How does a binder grip a surface where acidic side chains and exposed backbone, both well suited to water, lie beside oily patches of leucine, valine and isoleucine? That is the problem posed by this site on a phage tail assembly protein from Bacillota, and the binder facing it is a nanobody. All structures and binding outcomes here are computed, not measured.

Target sequence: MEVNLVKPITLDGVKIETLDLKLEDLTGEDILKVDLELRAEGNPRGLDDVFNQNALLKMASKASGIIVDDLKKLSAPDFLEVTFSVRNFLLGLSGNAEEQTSSVESSSN

Starting nanobody: QLQLQESGPGLVKPSETLSLTCTVSGGSVSSHFQSWGWIRQPPGKGLEWIGHISYSGSTDYNPSLENRVTISVDTSKNQFSLKLSSVTAADTAVYYCARVVNVTKSPSGNAFAYRGQGTLVTVSS

Predicted starting complex, target first:
């Protein structure tokens, strides 16, 4: 999932203009770990509130390799583009941005 | 707070193996999704990526170096390492360990952030 930043950020002297969110690599275990982290931070509902910005931000952090505190430095439009991309992916709303499915298996047709 | 720190010898003789270790604190080297890598900056030149290792143990090396590079992980010490064999004076550089950040429009499809302070390694002939 690619996100183009309107306002680039800089991490350790590296200008970040685009993110490649590796959301397809998320597993149920990652979801459970996010739930545990939310509860440990004083969010007792955990994933019951999976569409709040903190939950989406933690998943974006996992998928991008950028820590939560640095993702918070995104401009508000870019921040929401990132978190909405996560939400849409989890809801199955991203569509098929990928032209190729690597699951070309079994059916050689 | 995620922090990375390089350690190892600052002087290596030509033809020997350069060996560096990166200690990770504020995070786990084996965390799912996370990849770790090495970059270097020769004197007066730009940053050059060396390679990285994924949480699954899969490695990706700069093609110009791949025959001399080994990156590995020691989960018991929360460390990852670089070995660069058969060094020459051209390998003199400041070496940094870093965490991989997923970006597009990069030659490797990745960028490196959260770098350590760097360690100068001199190859003296």
């Amino acid at each position: 999932m690619e996100v183009n930043l309107v306002k680039p950020i800089t991490l350790d002297g590296v200008k970040i203009e685009t993110l490649d969110l590796k959301l397809e690599d998320l597993t149920g275990e990652d979801i459970l770990k996010v739930d545990l982290e939310l509860r440990a931070e004083g969010n007792p509902r955990g994933l019951d509130d999976v569409f709040n910005q903190n939950a989406l931000l933690k998943m974006a952090s996992k998928a991008s390799g950028i820590i939560v505190d640095d993702l918070k430095k995104l401009s508000a439009p870019d921040f929401l583009e990132v978190t909405f991309s996560v939400r849409n992916f989890l809801l199955g709303l991203s569509g098929n941005a990928e032209e190729q499915t690597s699951s070309v298996e079994s059916s050689s047709n | 707070q995620l922090q990375l720190q390089e350690s190892g010898p600052g002087l290596v003789k030509p033809s020997e193996t350069l060996s560096l270790t990166c200690t990770v604190s504020g995070g786990s080297v084996s965390s799912h999704f996370q990849s770790w890598g090495w970059i270097r900056q020769p004197p007066g030149k730009g940053l050059e990526w060396i390679g990285h290792i994924s949480y699954s143990g899969s490695t990706d090396y700069n093609p110009s170096l791949e025959n001399r590079v080994t990156i590995s992980v020691d989960t018991s010490k929360n460390q990852f390492s670089l070995k660069l064999s058969s060094v020459t004076a051209a390998d003199t550089a400041v070496y940094y360990c870093a965490r991989v950040v997923n970006v597009t429009k990069s030659p490797s499809g990745n960028a490196f952030a959260y770098r350590g302070q760097g360690t100068l390694v001199t190859v003296s002939s």

Numbering runs sequentially along each chain, not by an antibody scheme. The nanobody meets the target mainly through its CDR1 and CDR3 loops. Every swap is in the binder, and each variant is compared with the working design, initially the starting nanobody.

Problem: What is the net effect on predicted binding of F33Y/Q34N/V103N?

Solution: A large net loss. In CDR1, binder F33 rests against target K22, D25, L26, D30, K62 and A63, while its neighbour Q34 grazes target K62 and G65. In CDR3, V103 covers target I16. The variant has no reliable pose, perhaps because the added hydroxyl crowds position 33 or because a polar amide suits isoleucine poorly.

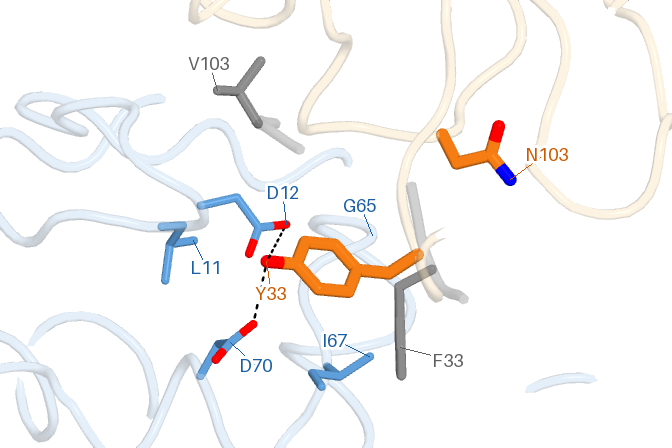
F33Y and V103N are shown near target L11, D12, G65, I67 and D70, with the old binder laid onto the new pose, old side chains gray, new ones orange and target residues blue. Each close-up shows one of several predicted models, with close polar atoms joined by dashes; the discussion ignores those that don't recur across predictions.

Problem: Going by the prediction, would we regret ordering N102Y/Y114M?

Solution: Probably; expected binding is much worse. Both positions lie in CDR3. Binder N102 pairs its backbone with those of target D20 and S64. Binder Y114 lies against target I66, I67 and D70, hydrogen bonding to D70 and the I67 backbone. Methionine cannot replace those side-chain bonds, which may explain why no dependable pose emerges.

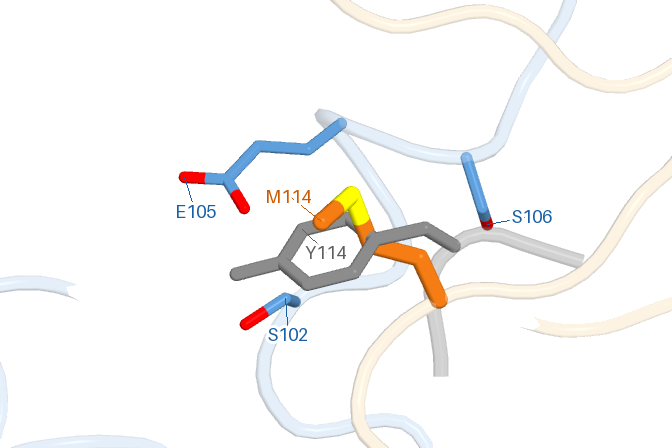
Y114M is shown with the target's S102, E105 and S106, the old binder laid onto the new pose.

Problem: What does N102S/Y114F do to the modelled interaction?

Solution: It loosens it greatly, leaving the pose uncertain. Phenylalanine keeps the ring of binder Y114 but lacks its hydroxyl, and serine may fall short of the target A63 backbone, to which binder N102 bonds. Either loss could matter.

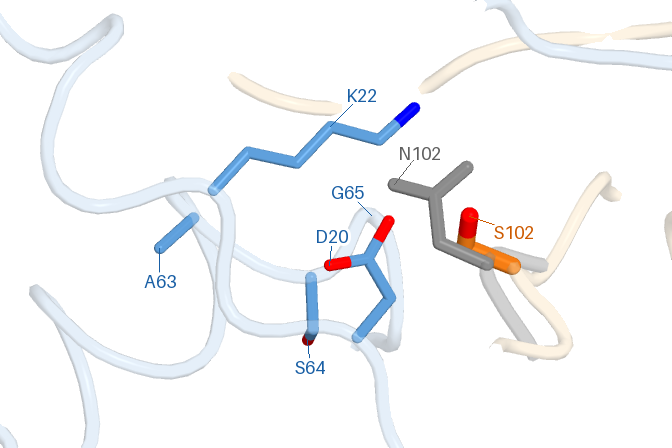
N102S is shown with target D20, K22, A63, S64 and G65.

Problem: Up, down or flat: predicted binding after A111M/A113V?

Solution: Down. These CDR3 alanines only brush the target, A111 at target V14 and I16, and A113 at target L11 and D12. Larger oily groups might seem suitable, yet the variant cannot be placed with confidence. Their shapes may not fit the loop.

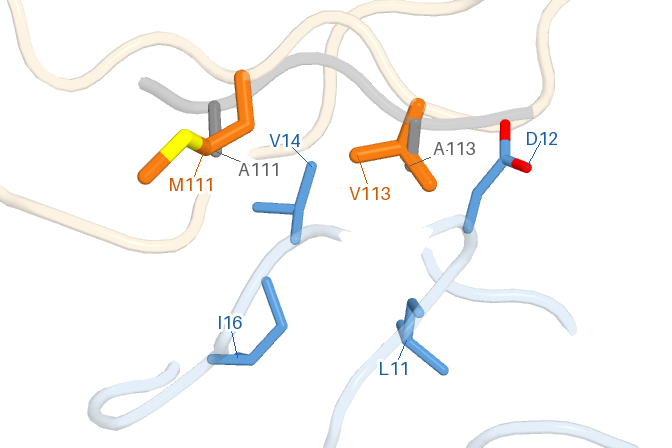
A111M and A113V are shown with target L11, D12, V14 and I16.

Problem: For computed binding, is F33N/A111S/F112D an upgrade or a downgrade?

Solution: A steep downgrade, with no trustworthy pose. The broadly packed ring of binder F33 becomes a small amide, and two CDR3 residues that skim target V14 turn polar or charged. Losing nonpolar surface in both loops is a plausible cause.

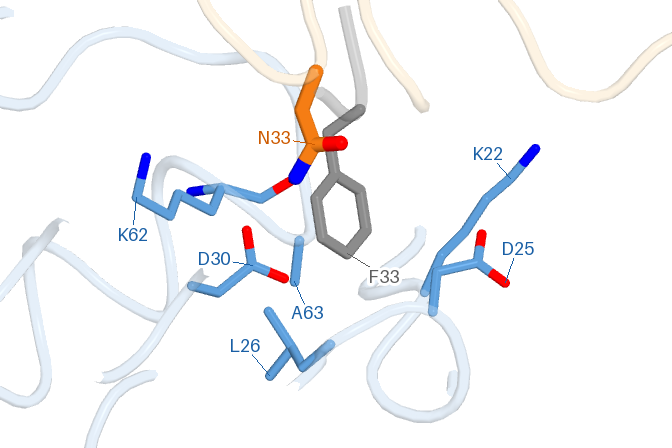
F33N is shown with target K22, D25, L26, D30, K62 and A63.

Problem: What is the net effect on predicted binding when the working design takes H32R/R99W?

Solution: A net loss. H32 in CDR1 hydrogen bonds to target D30, and R99 in CDR3 to the backbone of target G65. Arginine could in principle pair with aspartate, but no convincing pose supports that here. Rigid tryptophan probably cannot reproduce the long polar reach of binder R99.

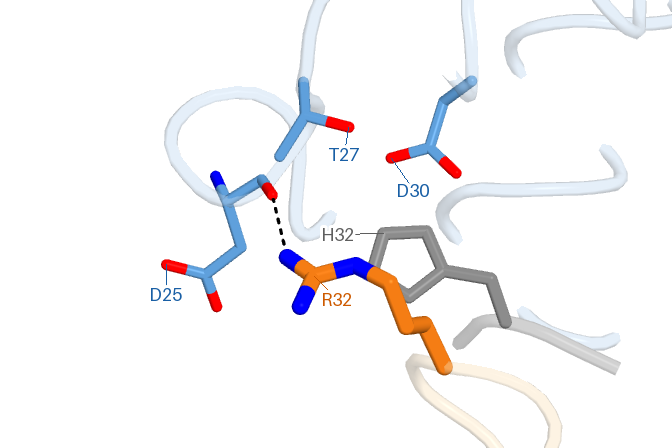
H32R is shown with target D25, T27 and D30.

Problem: Is V101Y/N102G/K105F an order we would regret?

Solution: Probably; predicted binding falls sharply. In CDR3, V101 sits on target I66, N102 on target D20, K22 and S64, and K105 on target T18. The new contacts are unresolved. Glycine may slacken a stretch that pairs with the target's backbone, and the two rings may crowd it.

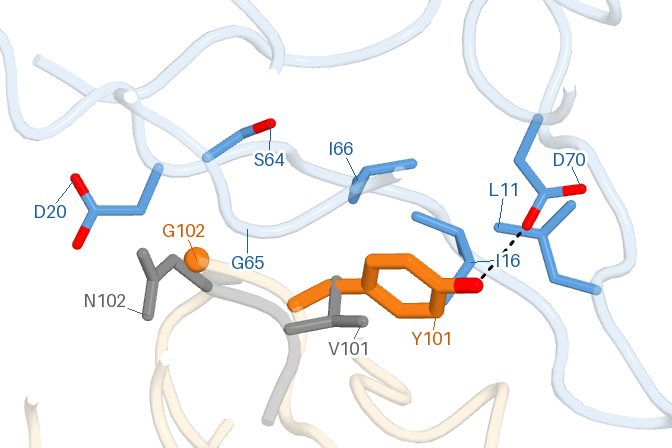
V101Y and N102G are shown with target residues including I16, D20, S64 and I66.

Problem: What does F33L/T104S do to the modelled interaction?

Solution: It tightens it greatly, and this becomes the working design. Binder L33 keeps target D25, L26 and K62 while giving up K22, D30 and A63. In CDR3, S104 keeps its backbone bond to target T18, leaves target D20, and shifts its side-chain bond from T18 to the target L19 backbone. Smaller side chains of similar chemistry may seat more comfortably, though neither swap can be credited alone.

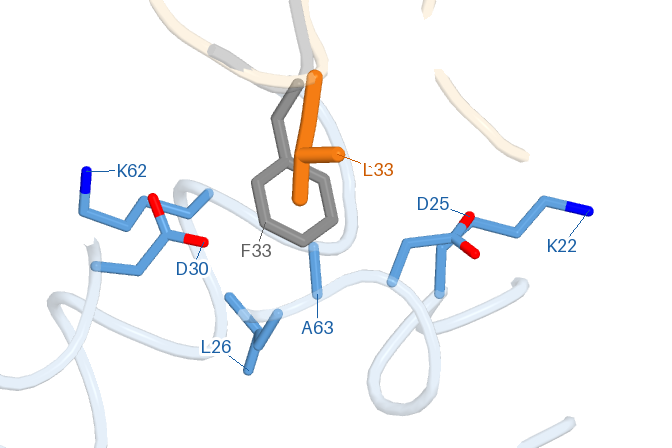
F33L is shown with target K22, D25, L26, D30, K62 and A63.

Problem: Up, down or flat: expected binding after S54D/K105S?

Solution: Flat, so neither swap is kept. Position 54 in CDR2 has no lasting contact before or after. Binder 105 trades a glancing touch on target E2 for equally faint ones on E17 and T18, so little seems to be at stake.

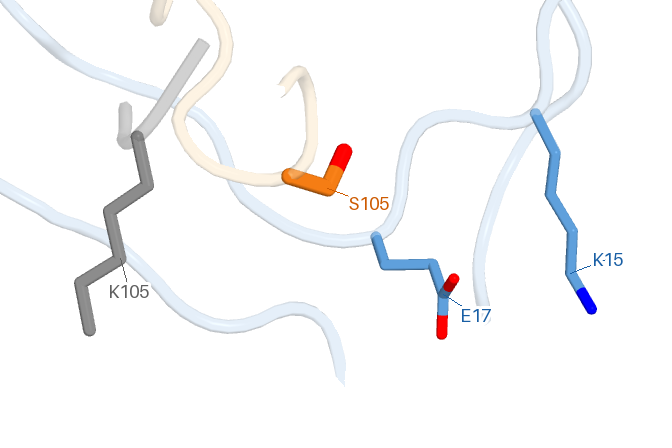
K105S is shown with target K15 and E17, the old binder laid onto the new pose.

Problem: For predicted binding, is V103T/N110L/A113P an upgrade or a downgrade?

Solution: A downgrade. Binder 103 exchanges packing on target I16 for hydrogen bonds to target T18, while 110, also in CDR3, still makes no steady contact. Binder P113 settles onto target L11 and V14. Elsewhere, binder N102 stops packing against target S64, and framework R115 loses its backbone bond to target D12. The new polar bonds may not repay the lost oily contact.

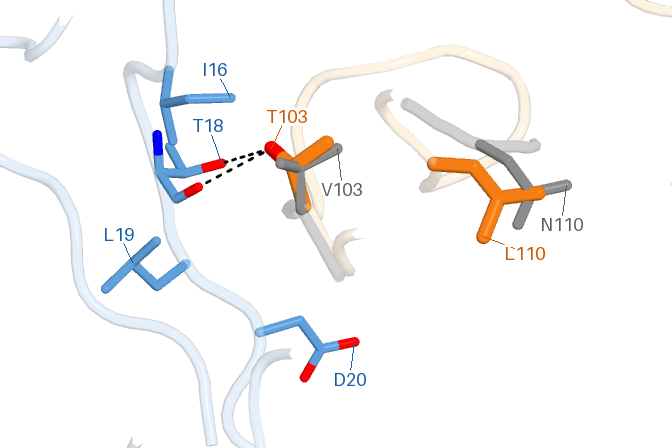
V103T and N110L are shown with target I16, T18, L19 and D20.

Problem: What is the net effect of R99T/Y114T on computed binding?

Solution: A heavy net loss, with no reliable pose. Threonine is probably too short to reach target G65 from binder 99. At binder 114 it offers a hydroxyl without the ring that covers target I66 and I67 and carries that group toward D70.

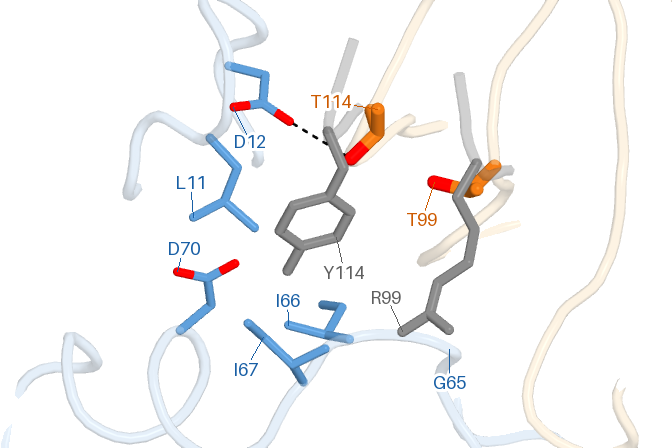
R99T and Y114T are shown with target residues including G65, I66, I67 and D70.

Problem: Would we regret ordering S35Y/N102M/A113P?

Solution: No, predicted binding improves, and all three swaps enter the working design. Position 35 in CDR1 has no steady contact either way. Binder M102 gives up the bond to target A63 but retains backbone pairing with target D20 and S64, and packing against those two and K22. Binder P113 again covers target L11 and V14. That added packing, perhaps with a stiffer loop, may outweigh what is lost: binder S104's packing on target E2 and backbone bond to T18, and binder R115's backbone bond to target D12. Proline also appears in a losing variant, so its companions seem to matter.

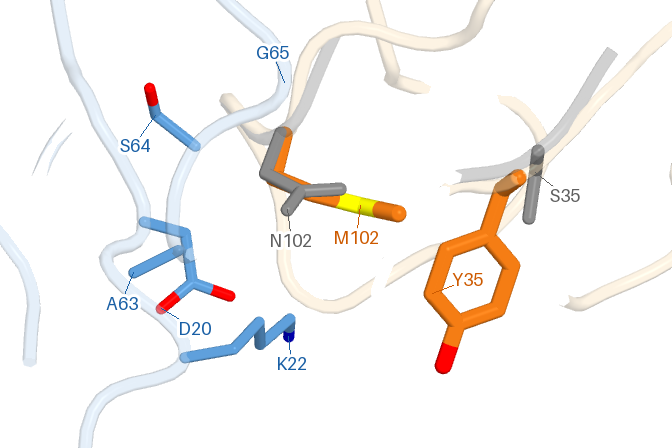
N102M and S35Y are shown with target D20, K22, A63, S64 and G65.

Problem: What does V100N/Y114R do to the predicted interaction?

Solution: It loosens it severely, and the pose becomes doubtful. V100 in CDR3 only grazes target S64 and G65, though it may support the loop. Arginine at 114 complements the charge of target D70, but probably cannot replace tyrosine's flat face on target I66 and I67.

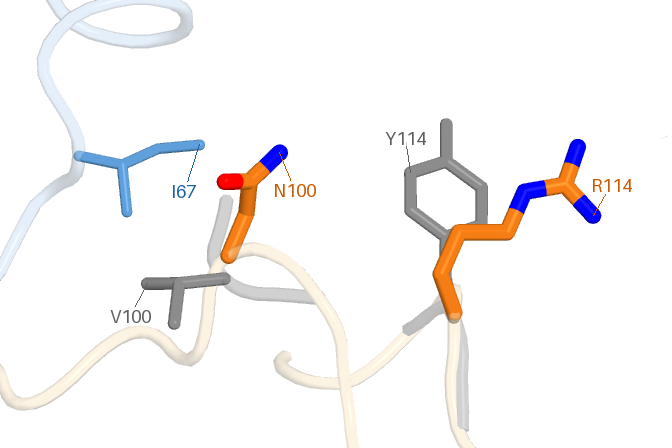
V100N and Y114R are shown with target I67, the old binder laid onto the new pose.

Problem: Up, down or flat: modelled binding after V103I/Y114T?

Solution: Far down, without a credible pose. Binder V103, now touching target I16 and T18, grows by just one carbon, whereas 114 loses its ring. Suspicion falls on Y114T, since each variant lacking that tyrosine fares badly, although it is never changed alone.

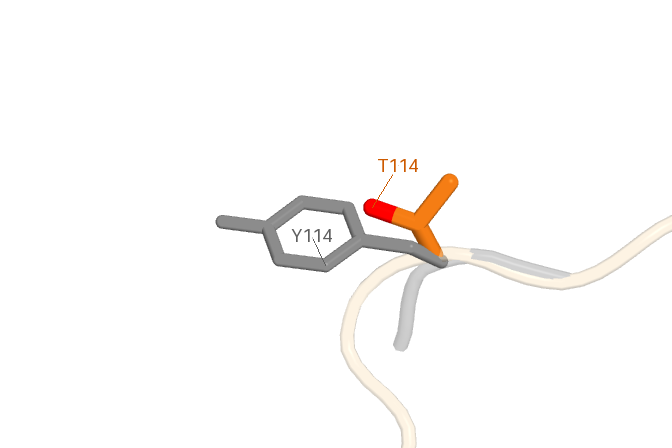
Y114T is shown with the old binder laid onto the new pose and no target residue near enough to draw.

Problem: For expected binding, is Y35N/M102N/S106D an upgrade or a downgrade?

Solution: Neither; it is a sideways move, and the working design stands. Binder 35 and CDR3 position 106 still lack steady contacts. Binder N102 regains its bond to target A63, and binder V103 adds a backbone bond to target T18, without evident benefit. This suggests that the earlier gain owes more to binder P113 than to Y35 or M102.

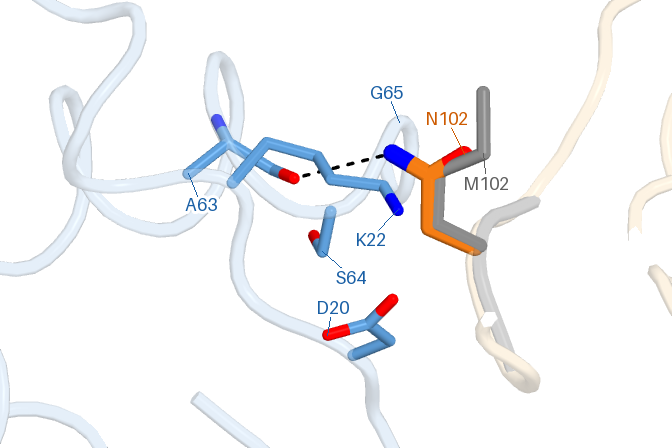
M102N is shown with target D20, K22, A63, S64 and G65.

Problem: What is the net effect of F112N/P113G on predicted binding?

Solution: A large net loss. Binder G113 leaves target L11 and V14 and merely brushes D12. Binder L33 and Q34 lose their hold on target K62, as binder V103 does on target T18. Gains fail to compensate: binder N112 packs against target V14, and binder S104 and K105 engage target E2, the lysine through a salt bridge. A more flexible CDR3 may be unsettling both loops.

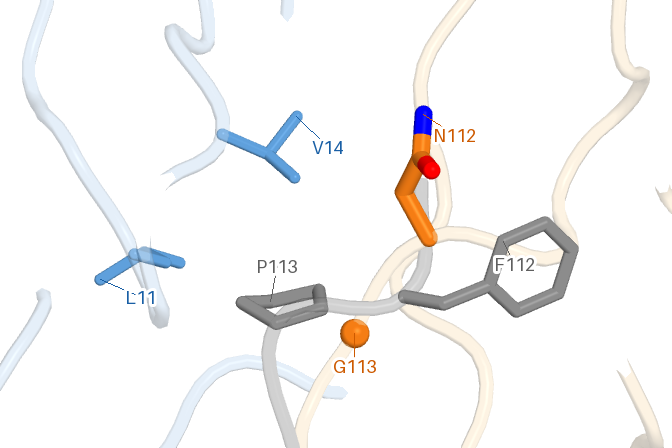
F112N and P113G are shown with target L11 and V14.

The best design overall carries F33L/S35Y/N102M/T104S/A113P. It is predicted to bind far better than the start, with a confidently modelled interface.

Final sequence: QLQLQESGPGLVKPSETLSLTCTVSGGSVSSHLQYWGWIRQPPGKGLEWIGHISYSGSTDYNPSLENRVTISVDTSKNQFSLKLSSVTAADTAVYYCARVVMVSKSPSGNAFPYRGQGTLVTVSS

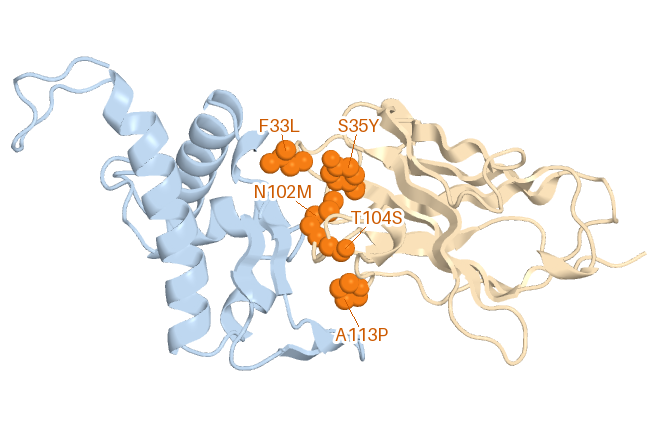
The final complex is shown with the target pale blue, the binder pale orange and side chains that differ from the start as orange spheres.

So what does this target want? In CDR3, the predictions favor tyrosine at 114, with its ring on target I66 and I67 and its hydroxyl bonding to D70. They favor compact nonpolar residues on the oily patches: binder V101 on target I66, V103 on target I16, and P113 on target L11 and V14. Binder 102 pairs backbones with target D20 and S64 and accepts asparagine or methionine, while binder R99 reaches target G65 and binder K105 forms a salt bridge with target D20. In CDR1, they favor H32 against target D30, Q34 bonding to target K62, and leucine at 33 on target D25, L26 and K62, a swap tested only together with serine at 104.

Because the swaps come in groups, the cautions are inferences. The predictions argue against replacing binder Y114 or R99, putting glycine at 102 or 113, using serine or tyrosine at 102, and making 33 or 103 polar. They favor side chains that fit over those that simply add bulk or hydrogen bonds.